This site posed a problem of mixed chemistry. Its strands and loops set acidic and basic side chains among aromatic and aliphatic ones, so a binder had to cover greasy surface without stranding a charge. The target was the 4-fold beta flower protein from Campylobacterales, possibly just one domain of it, and the binder was a nanobody. All structures and binding outcomes here came from computation, and none was measured.

Target sequence: MIKIFYWNGKYFGFIKNGNLFSSTSEYLGWIDNDGTVWNKDGHYVGEQVEENYILRKTNKIKPMSRMPKMTPMSPMSPMSPMNKMGKMGRMGWIDALDDFQNQDN

Starting nanobody: EVKLVESGGGLVQPGGSLRLSCAASGSISSLLVVGWYRQTPGKQRDLVADIFLGGIITYGDSVKGRFTISRDNTKNTVYLQMNSLKPEDTAVYYCYGTSRGLEDYWGQGTQVTVSS

Here is the predicted structure of the unmutated complex.
Amino acid sequence: MIKIFYWNGKYFGFIKNGNLFSSTSEYLGWIDNDGTVWNKDGHYVGEQVEENYILRKTNKIKPMSRMPKMTPMSPMSPMSPMNKMGKMGRMGWIDALDDFQNQDN
Amino acid sequence: EVKLVESGGGLVQPGGSLRLSCAASGSISSLLVVGWYRQTPGKQRDLVADIFLGGIITYGDSVKGRFTISRDNTKNTVYLQMNSLKPEDTAVYYCYGTSRGLEDYWGQGTQVTVSS
């Protein structure tokens, strides 16, 4: 189980068995072996970086959608970890986790 | 640690073609993204093209349809095929990459000159 944080250091959720969950174990999408992150509808989100973060390049051409994976069984929510110290902004990259705050389906 | 070395630059006539290569000294699969920037004197480096480990590609607007990036992980090499070259493509072309740990790597650059 890998804990995932916003770039500002706040706890977001976790990865278990290649699947991305919110802090309350809501299924949000998956991560491929190459570190590419997709939402539950198969749309591109970003890239897993430094193990615990998900970023997207700002000038990226939207890649073709993938077929959605079967929804996994929801795991028990883990104990929320302490927040991390926020990271400085990285030019050309944005926090891809913001996609999950304002979803327009 | 990864070192990037460009090759394939040179002088070419307008409408001609060149193929740039970027060889990585370490495993190129350790790089989340690898690609090419170019710079003319007095200007900022501009993205030409990049390719992510998962195969997702971005092109700069001025090169779409003329340039093709590809990645060969077994040869630890990234290629930039440049077709229909124009004088405005004249620049130093830099290979770059970013690791999953967000470490940046830059090559020394290779000169491309498009002139009659």
């Amino acid at each position: 189980m890998i804990k995932i944080f916003y770039w500002n250091g706040k706890y977001f959720g976790f990865i278990k068995n290649g699947n991305l969950f919110s802090s309350t174990s809501e299924y949000l999408g998956w991560i491929d072996n190459d570190g590419t992150v997709w939402n539950k509808d198969g749309h591109y989100v970003g890239e897993q970086v430094e193990e615990n973060y998900i970023l997207r390049k700002t000038n990226k051409i939207k890649p073709m959608s993938r077929m959605p994976k079967m929804t996994p069984m929801s795991p028990m929510s883990p104990m929320s970890p302490m927040n991390k110290m926020g990271k400085m902004g990285r030019m050309g990259w944005i926090d891809a986790l913001d996609d999950f705050q304002n979803q327009d389906n | 640690e990864v070192k990037l070395v460009e090759s394939g630059g040179g002088l070419v006539q307008p409408g001609g073609s060149l193929r740039l290569s970027c060889a990585a000294s370490g495993s190129i699969s350790s790089l989340l993204v690898v690609g090419w920037y170019r710079q003319t004197p007095g200007k900022q480096r501009d993205l030409v093209a990049d390719i992510f480990l998962g195969g997702i590609i971005t092109y700069g607007d001025s090169v779409k349809g003329r340039f093709t990036i590809s990645r060969d992980n077994t040869k630890n090499t990234v290629y930039l095929q440049m077709n229909s070259l124009k004088p405005e493509d004249t620049a130093v072309y830099y290979c770059y990459g970013t690791s999953r740990g967000l470490e940046d790597y830059w090559g020394q650059g290779t000169q491309v000159t498009v002139s009659s």

Residues are numbered sequentially along each chain, without an antibody numbering scheme. Every replacement was made in the nanobody, starting from the best design so far, called the working design.

## L32I and L53I

In CDR1, L32 lay against the target's E47 and W93, while L53 in CDR2 met its D34. With both changed to isoleucine, predicted affinity barely moved. I32 kept only W93, I53 still met D34, and the nanobody's L47 and T58 picked up the target's N59. These small trades may have cancelled, and neither replacement was kept.

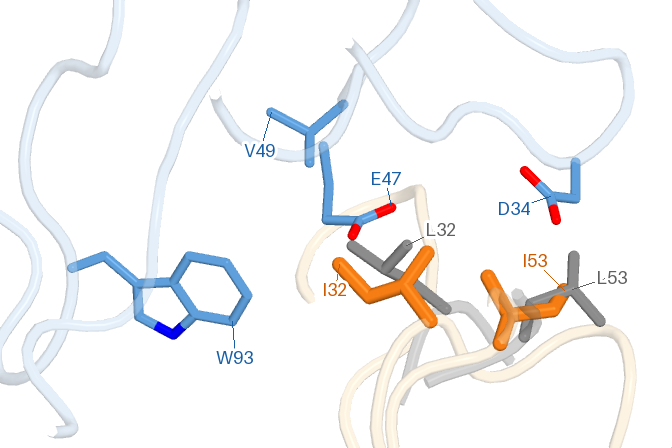
L32I and L53I near the target's D34, E47 and W93, with old side chains gray, new ones orange and target residues blue. In every panel, a dashed line is a polar contact in that particular model; only those that persist from model to model count as bonds in the text.

## L53Q and R100S

L53Q put an amide where leucine met the target's D34. R100S shortened a CDR3 arginine that hydrogen-bonded to the target backbone at D34, Q48 and E50. Predicted affinity fell sharply, and no reliable pose emerged. Serine probably could not span those backbone sites, though the glutamine may also have hurt.

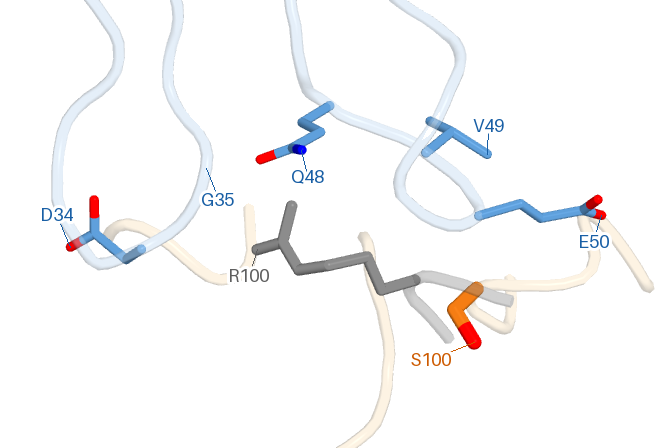
R100S beside the target's D34, Q48 and E50.

## F52E and R100K

F52, in CDR2, nestled among the target's E47, K57, K60 and W93. It became glutamate, while the backbone-binding R100 became lysine. The design ranked far lower, with no dependable placement. Glutamate likely sacrificed ring packing and brought like charge near E47, and lysine offers fewer hydrogen-bond donors than arginine.

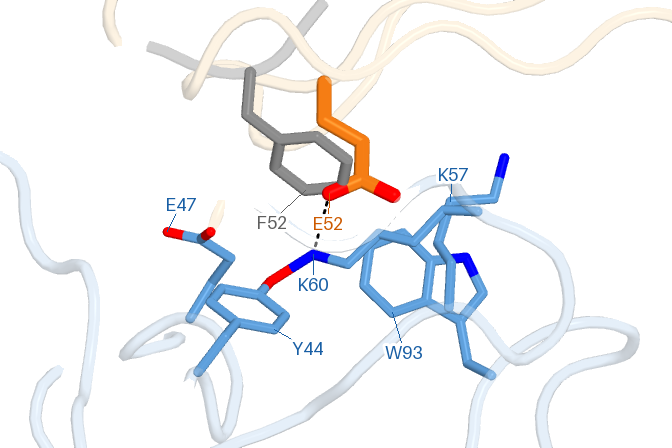
F52E among the target's E47, K57, K60 and W93.

## T58Y and L102Y

The nanobody's T58, in CDR2, grazed target residues N59, K60 and I61. Its L102, in CDR3, sat against the target's W7, V49, E50 and R90, also bonding to R90 through the backbone. Two tyrosines here were predicted to diminish binding greatly, leaving the pose uncertain. A rigid ring may have crowded leucine's niche.

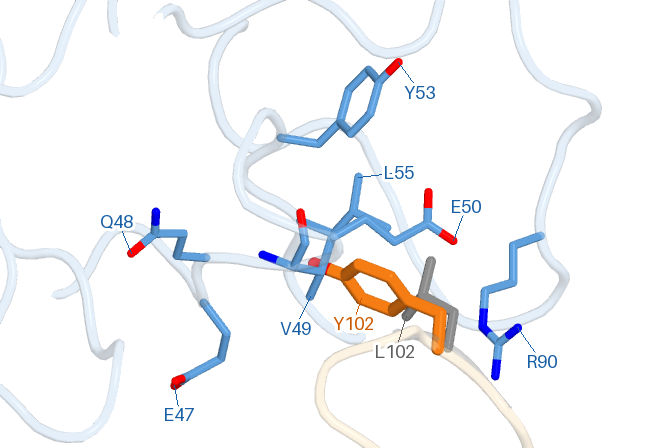
L102Y laid onto the earlier design's pose, near the target's V49, E50 and R90.

## I56W and G101H

I56 in CDR2 rested on the target's Y44, K60 and P63, while G101 in CDR3 only brushed its E50. Tryptophan and histidine left predicted affinity about level. W56 kept P63 and reached the target's W38 and R66, H101 stayed peripheral, and the nanobody's Y96 lost its hydrogen bond to target K57. The extra bulk apparently just exchanged contacts, and the starting design remained.

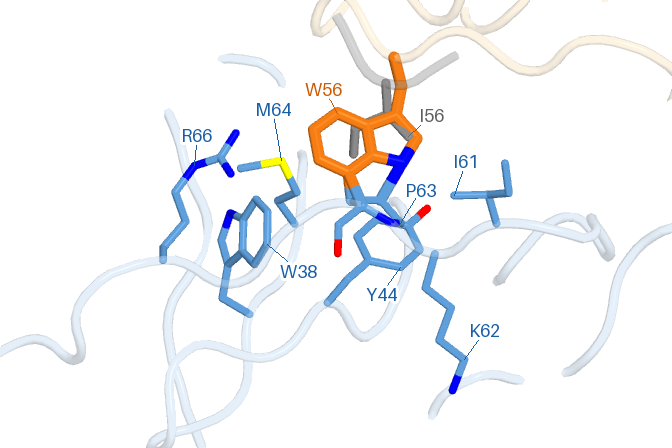
I56W near the target's W38, Y44, P63 and R66.

## G55S and G101D

G55 in CDR2 had no lasting target contact, and G101 skimmed the target's E50. With serine and aspartate in their places, predicted affinity rose substantially, and this became the working design.

Neither new side chain gained a contact, but the pose shifted. The nanobody's V33 now met target K57, its L53 moved from D34 to E47, and its I56 reached I61, while its Y96 lost the bond to K57. Replacing flexible glycines may have favored a useful loop shape, but the contacts did not explain the gain or say which replacement mattered.

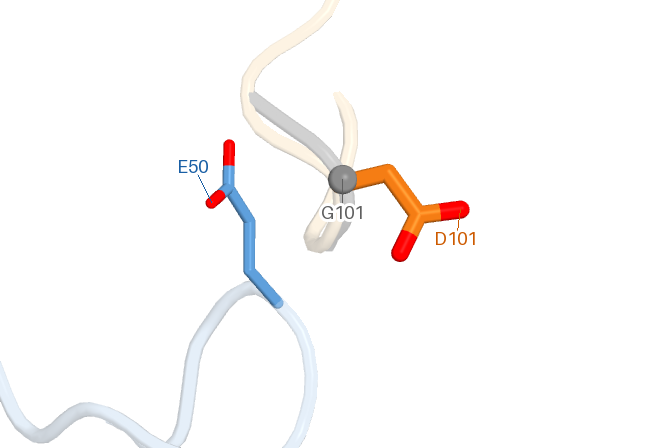
G101D beside the target's E50.

## I57W and D104M

The nanobody's I57, in CDR2, hardly reached target I61, whereas its D104 in CDR3 formed a salt bridge with target R90. After both were replaced, predicted affinity decreased steeply and the pose became unreliable. Neutral methionine could not preserve that charge pair, a plausible cause alongside the bulky tryptophan.

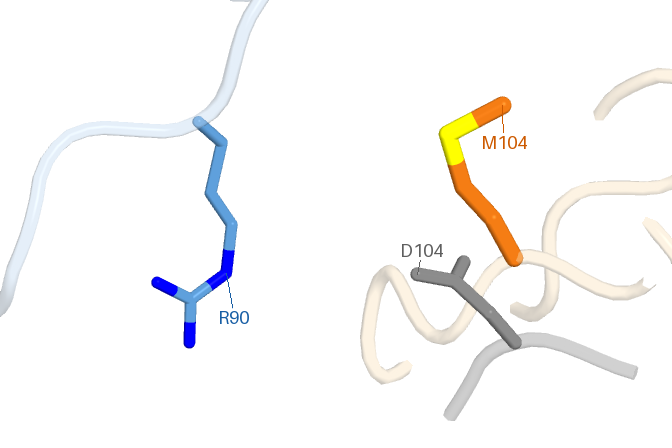
D104M beside the target's R90.

## F52D and T58N

F52 now lay against the target's E47, K57 and W93, and the nanobody's T58 lightly touched target K57 and N59. Aspartate and asparagine here ranked far lower, without a convincing pose. A short acid probably could not cover the surface that phenylalanine had, even with a lysine nearby.

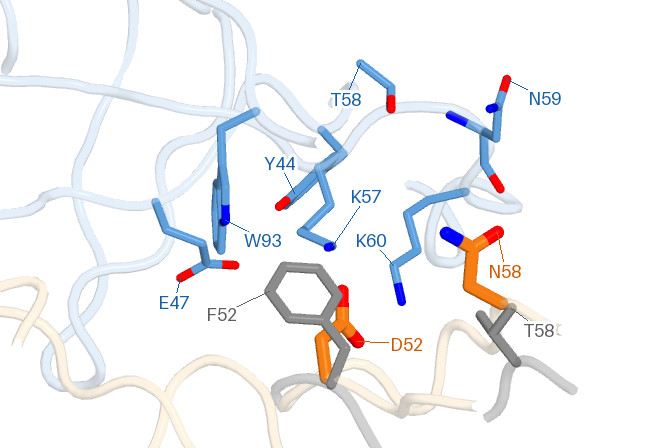
F52D and T58N near the target's E47, K57, N59 and W93.

## F52L and R100Q

F52L swapped the ring against target W93 for an aliphatic group. R100Q neutralized an arginine that, in the shifted pose, also bonded to the target's G35 backbone and formed a salt bridge with E47. Predicted affinity fell a long way, and no trustworthy complex formed. Lost charge, lost aromatic packing or both could have been responsible.

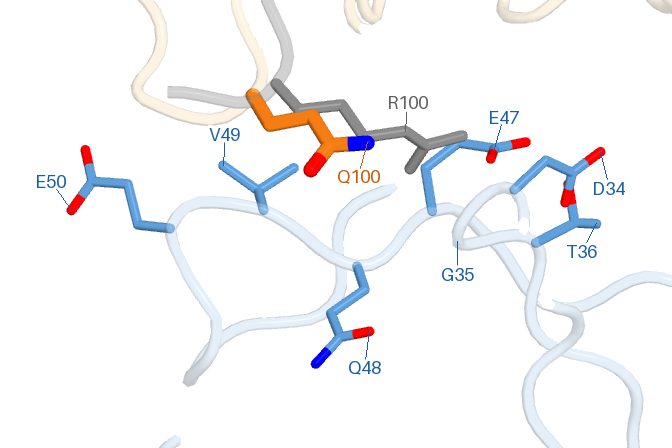
R100Q near the target's D34, G35, E47 and Q48.

## T58Y and R100K

This design enlarged the nanobody's T58, at the fringe of target K57 and N59, and put lysine where R100 engaged E47 and the target backbone. The pair was predicted to diminish binding severely, with no settled pose. Positive charge alone may have been insufficient, although T58Y had also appeared in an earlier large loss.

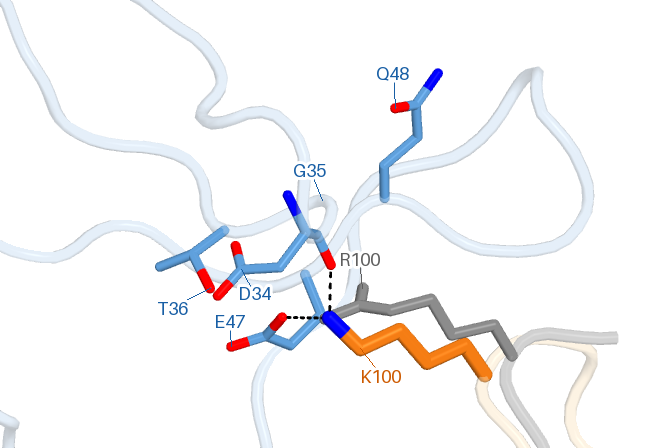
R100K near the target's D34, G35, E47 and Q48.

## L32Y and R100K

Both L32 and R100 contacted the target's E47, and they became tyrosine and lysine. Predicted affinity decreased markedly, and the nanobody could not be placed with confidence. Lysine had now fared badly with three different partners, suggesting that arginine's flat, multi-donor tip mattered.

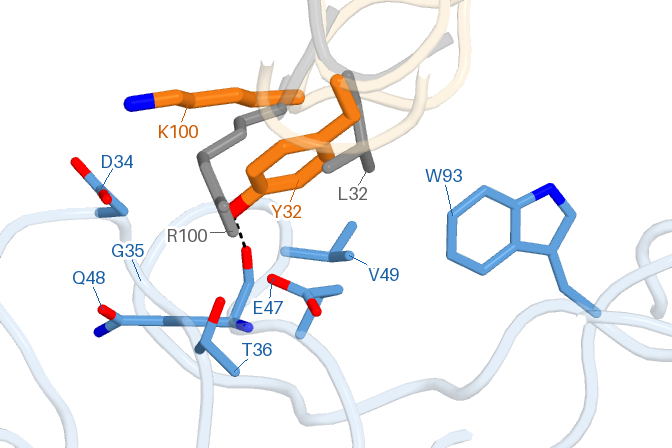
R100K and L32Y near the target's D34, E47, Q48 and W93.

## F52H and I56F

Histidine replaced F52 against the target's E47, K57 and W93, and phenylalanine replaced I56 against its I61 and P63. The design ranked much lower and lacked a credible pose. Since position 56 had earlier accepted tryptophan, albeit before the shift, the smaller, more polar ring at 52 seemed the likelier cause.

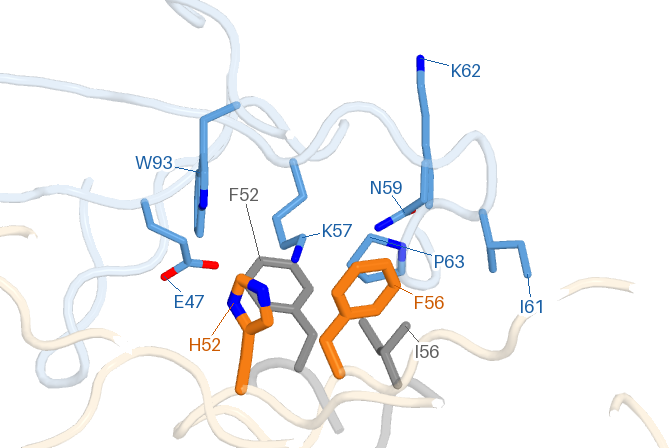
F52H and I56F near the target's E47, K57, I61, P63 and W93.

## L32I and L53I with S55 and D101

The isoleucine pair returned, with both leucines now resting on the target's E47. This time predicted affinity increased, and both replacements joined the working design.

I32 moved to target W93 while I53 stayed on E47. The nanobody's D50 switched its salt bridge from target K57 to K60, which also gained packing from F52 and a hydrogen bond from the nanobody's T58. Branching closer to the backbone may have eased this arrangement around K60. The pair's value evidently depended on its background.

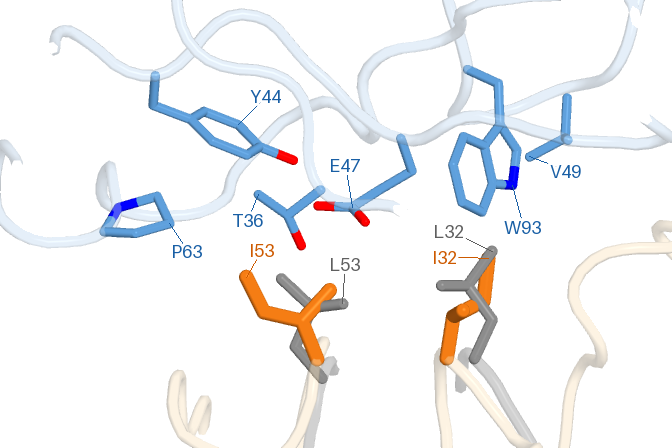
L53I and L32I near the target's E47 and W93.

## R100H and D101N

R100 still held the target's E47 and several backbone sites, while D101 grazed its E50. Histidine and asparagine made predicted affinity fall heavily. H100 kept backbone bonds to Q48 and E50 but lost D34, G35 and the E47 salt bridge. N101 remained marginal, and the nanobody's V33 left target K57. Histidine's shorter reach and weak charge probably cost the most.

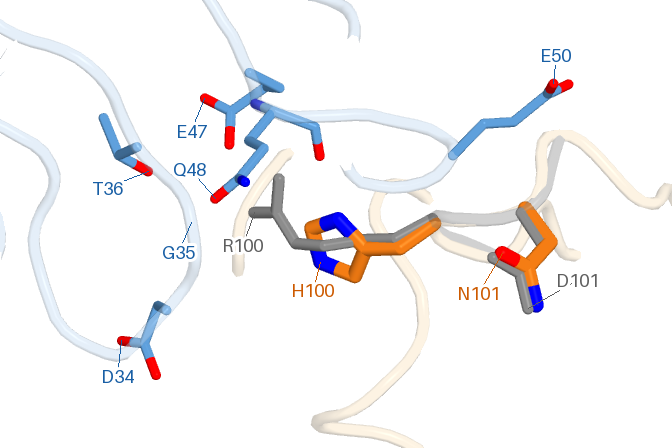
R100H and D101N near the target's D34, G35, E47, Q48 and E50.

## F52Q and I53M

F52 touched the target's E47, K57, K60 and W93, with I53 alongside on E47. Glutamine and methionine were predicted to diminish binding strongly, and the pose was unresolved. Two flexible chains likely supplied a poorer packing surface than a ring and a branched neighbor.

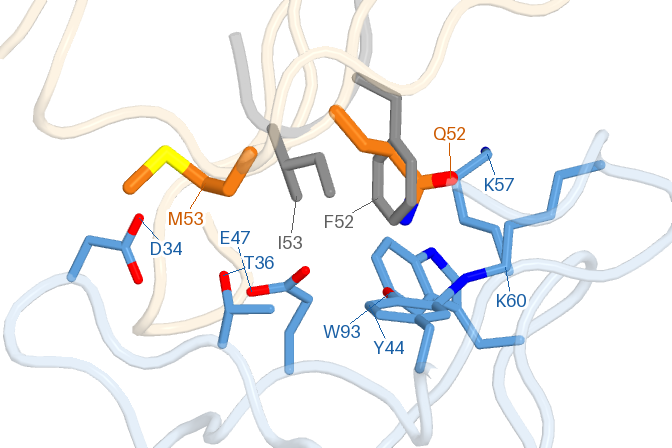
F52Q and I53M near the target's E47, K57, K60 and W93.

## I56V and R100D

I56V trimmed the side chain lying on the target's I61 and P63, and R100D reversed the charge facing its E47. Predicted affinity decreased drastically, with no clear placement. Aspartate would be expected to repel E47 and could not donate arginine's side-chain hydrogen bonds, so valine's effect remained unknown.

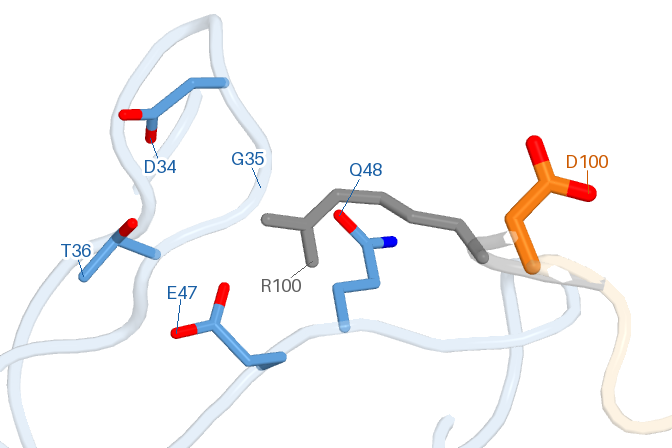
R100D near the target's D34, G35, E47 and Q48.

## I53V and L102E

I53V shortened the contact with target E47, while L102E put an acid where leucine met the target's W7, V49, E50 and R90. This design ranked far lower and had no reliable pose. Burying charge beside E50 probably outweighed any attraction to R90, though valine may have contributed.

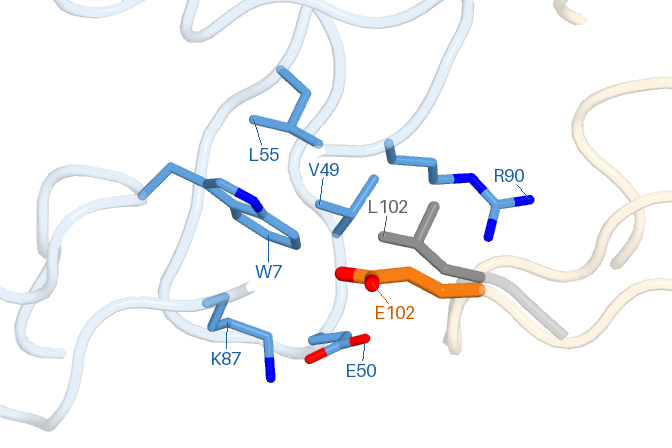
L102E laid onto the earlier design's pose, near the target's W7, V49, E50 and R90.

## What the predictions favored

The best design carried L32I, L53I, G55S and G101D. It ranked far higher than the start, with a moderately confident predicted interface.

Final nanobody: EVKLVESGGGLVQPGGSLRLSCAASGSISSLIVVGWYRQTPGKQRDLVADIFIGSIITYGDSVKGRFTISRDNTKNTVYLQMNSLKPEDTAVYYCYGTSRDLEDYWGQGTQVTVSS

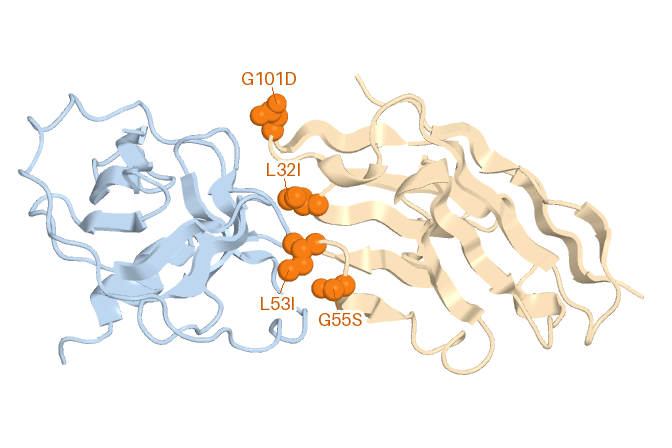
The final complex, with the target pale blue, the binder pale orange and side chains that differ from the start as orange spheres.

In CDR3, the predictions favored arginine at 100 for the target's E47 and nearby backbone, leucine at 102 against W7 and V49, and aspartate at 104 opposite R90. In CDR2, they favored phenylalanine at 52 among the target's E47, K57, K60 and W93, with the binder's D50 and T58 engaging K60 and a hydrophobic residue at 56 on P63. Isoleucines at 32 and 53 helped once S55 and D101 were present.

Every design that altered binder position 52, 100, 102 or 104 ranked far lower, even with a conservative replacement. Replacements always came in pairs, so individual blame remained an inference. Still, the predictions argued against shrinking the ring at 52, giving up arginine at 100, adding bulk or charge at 102, or neutralizing 104.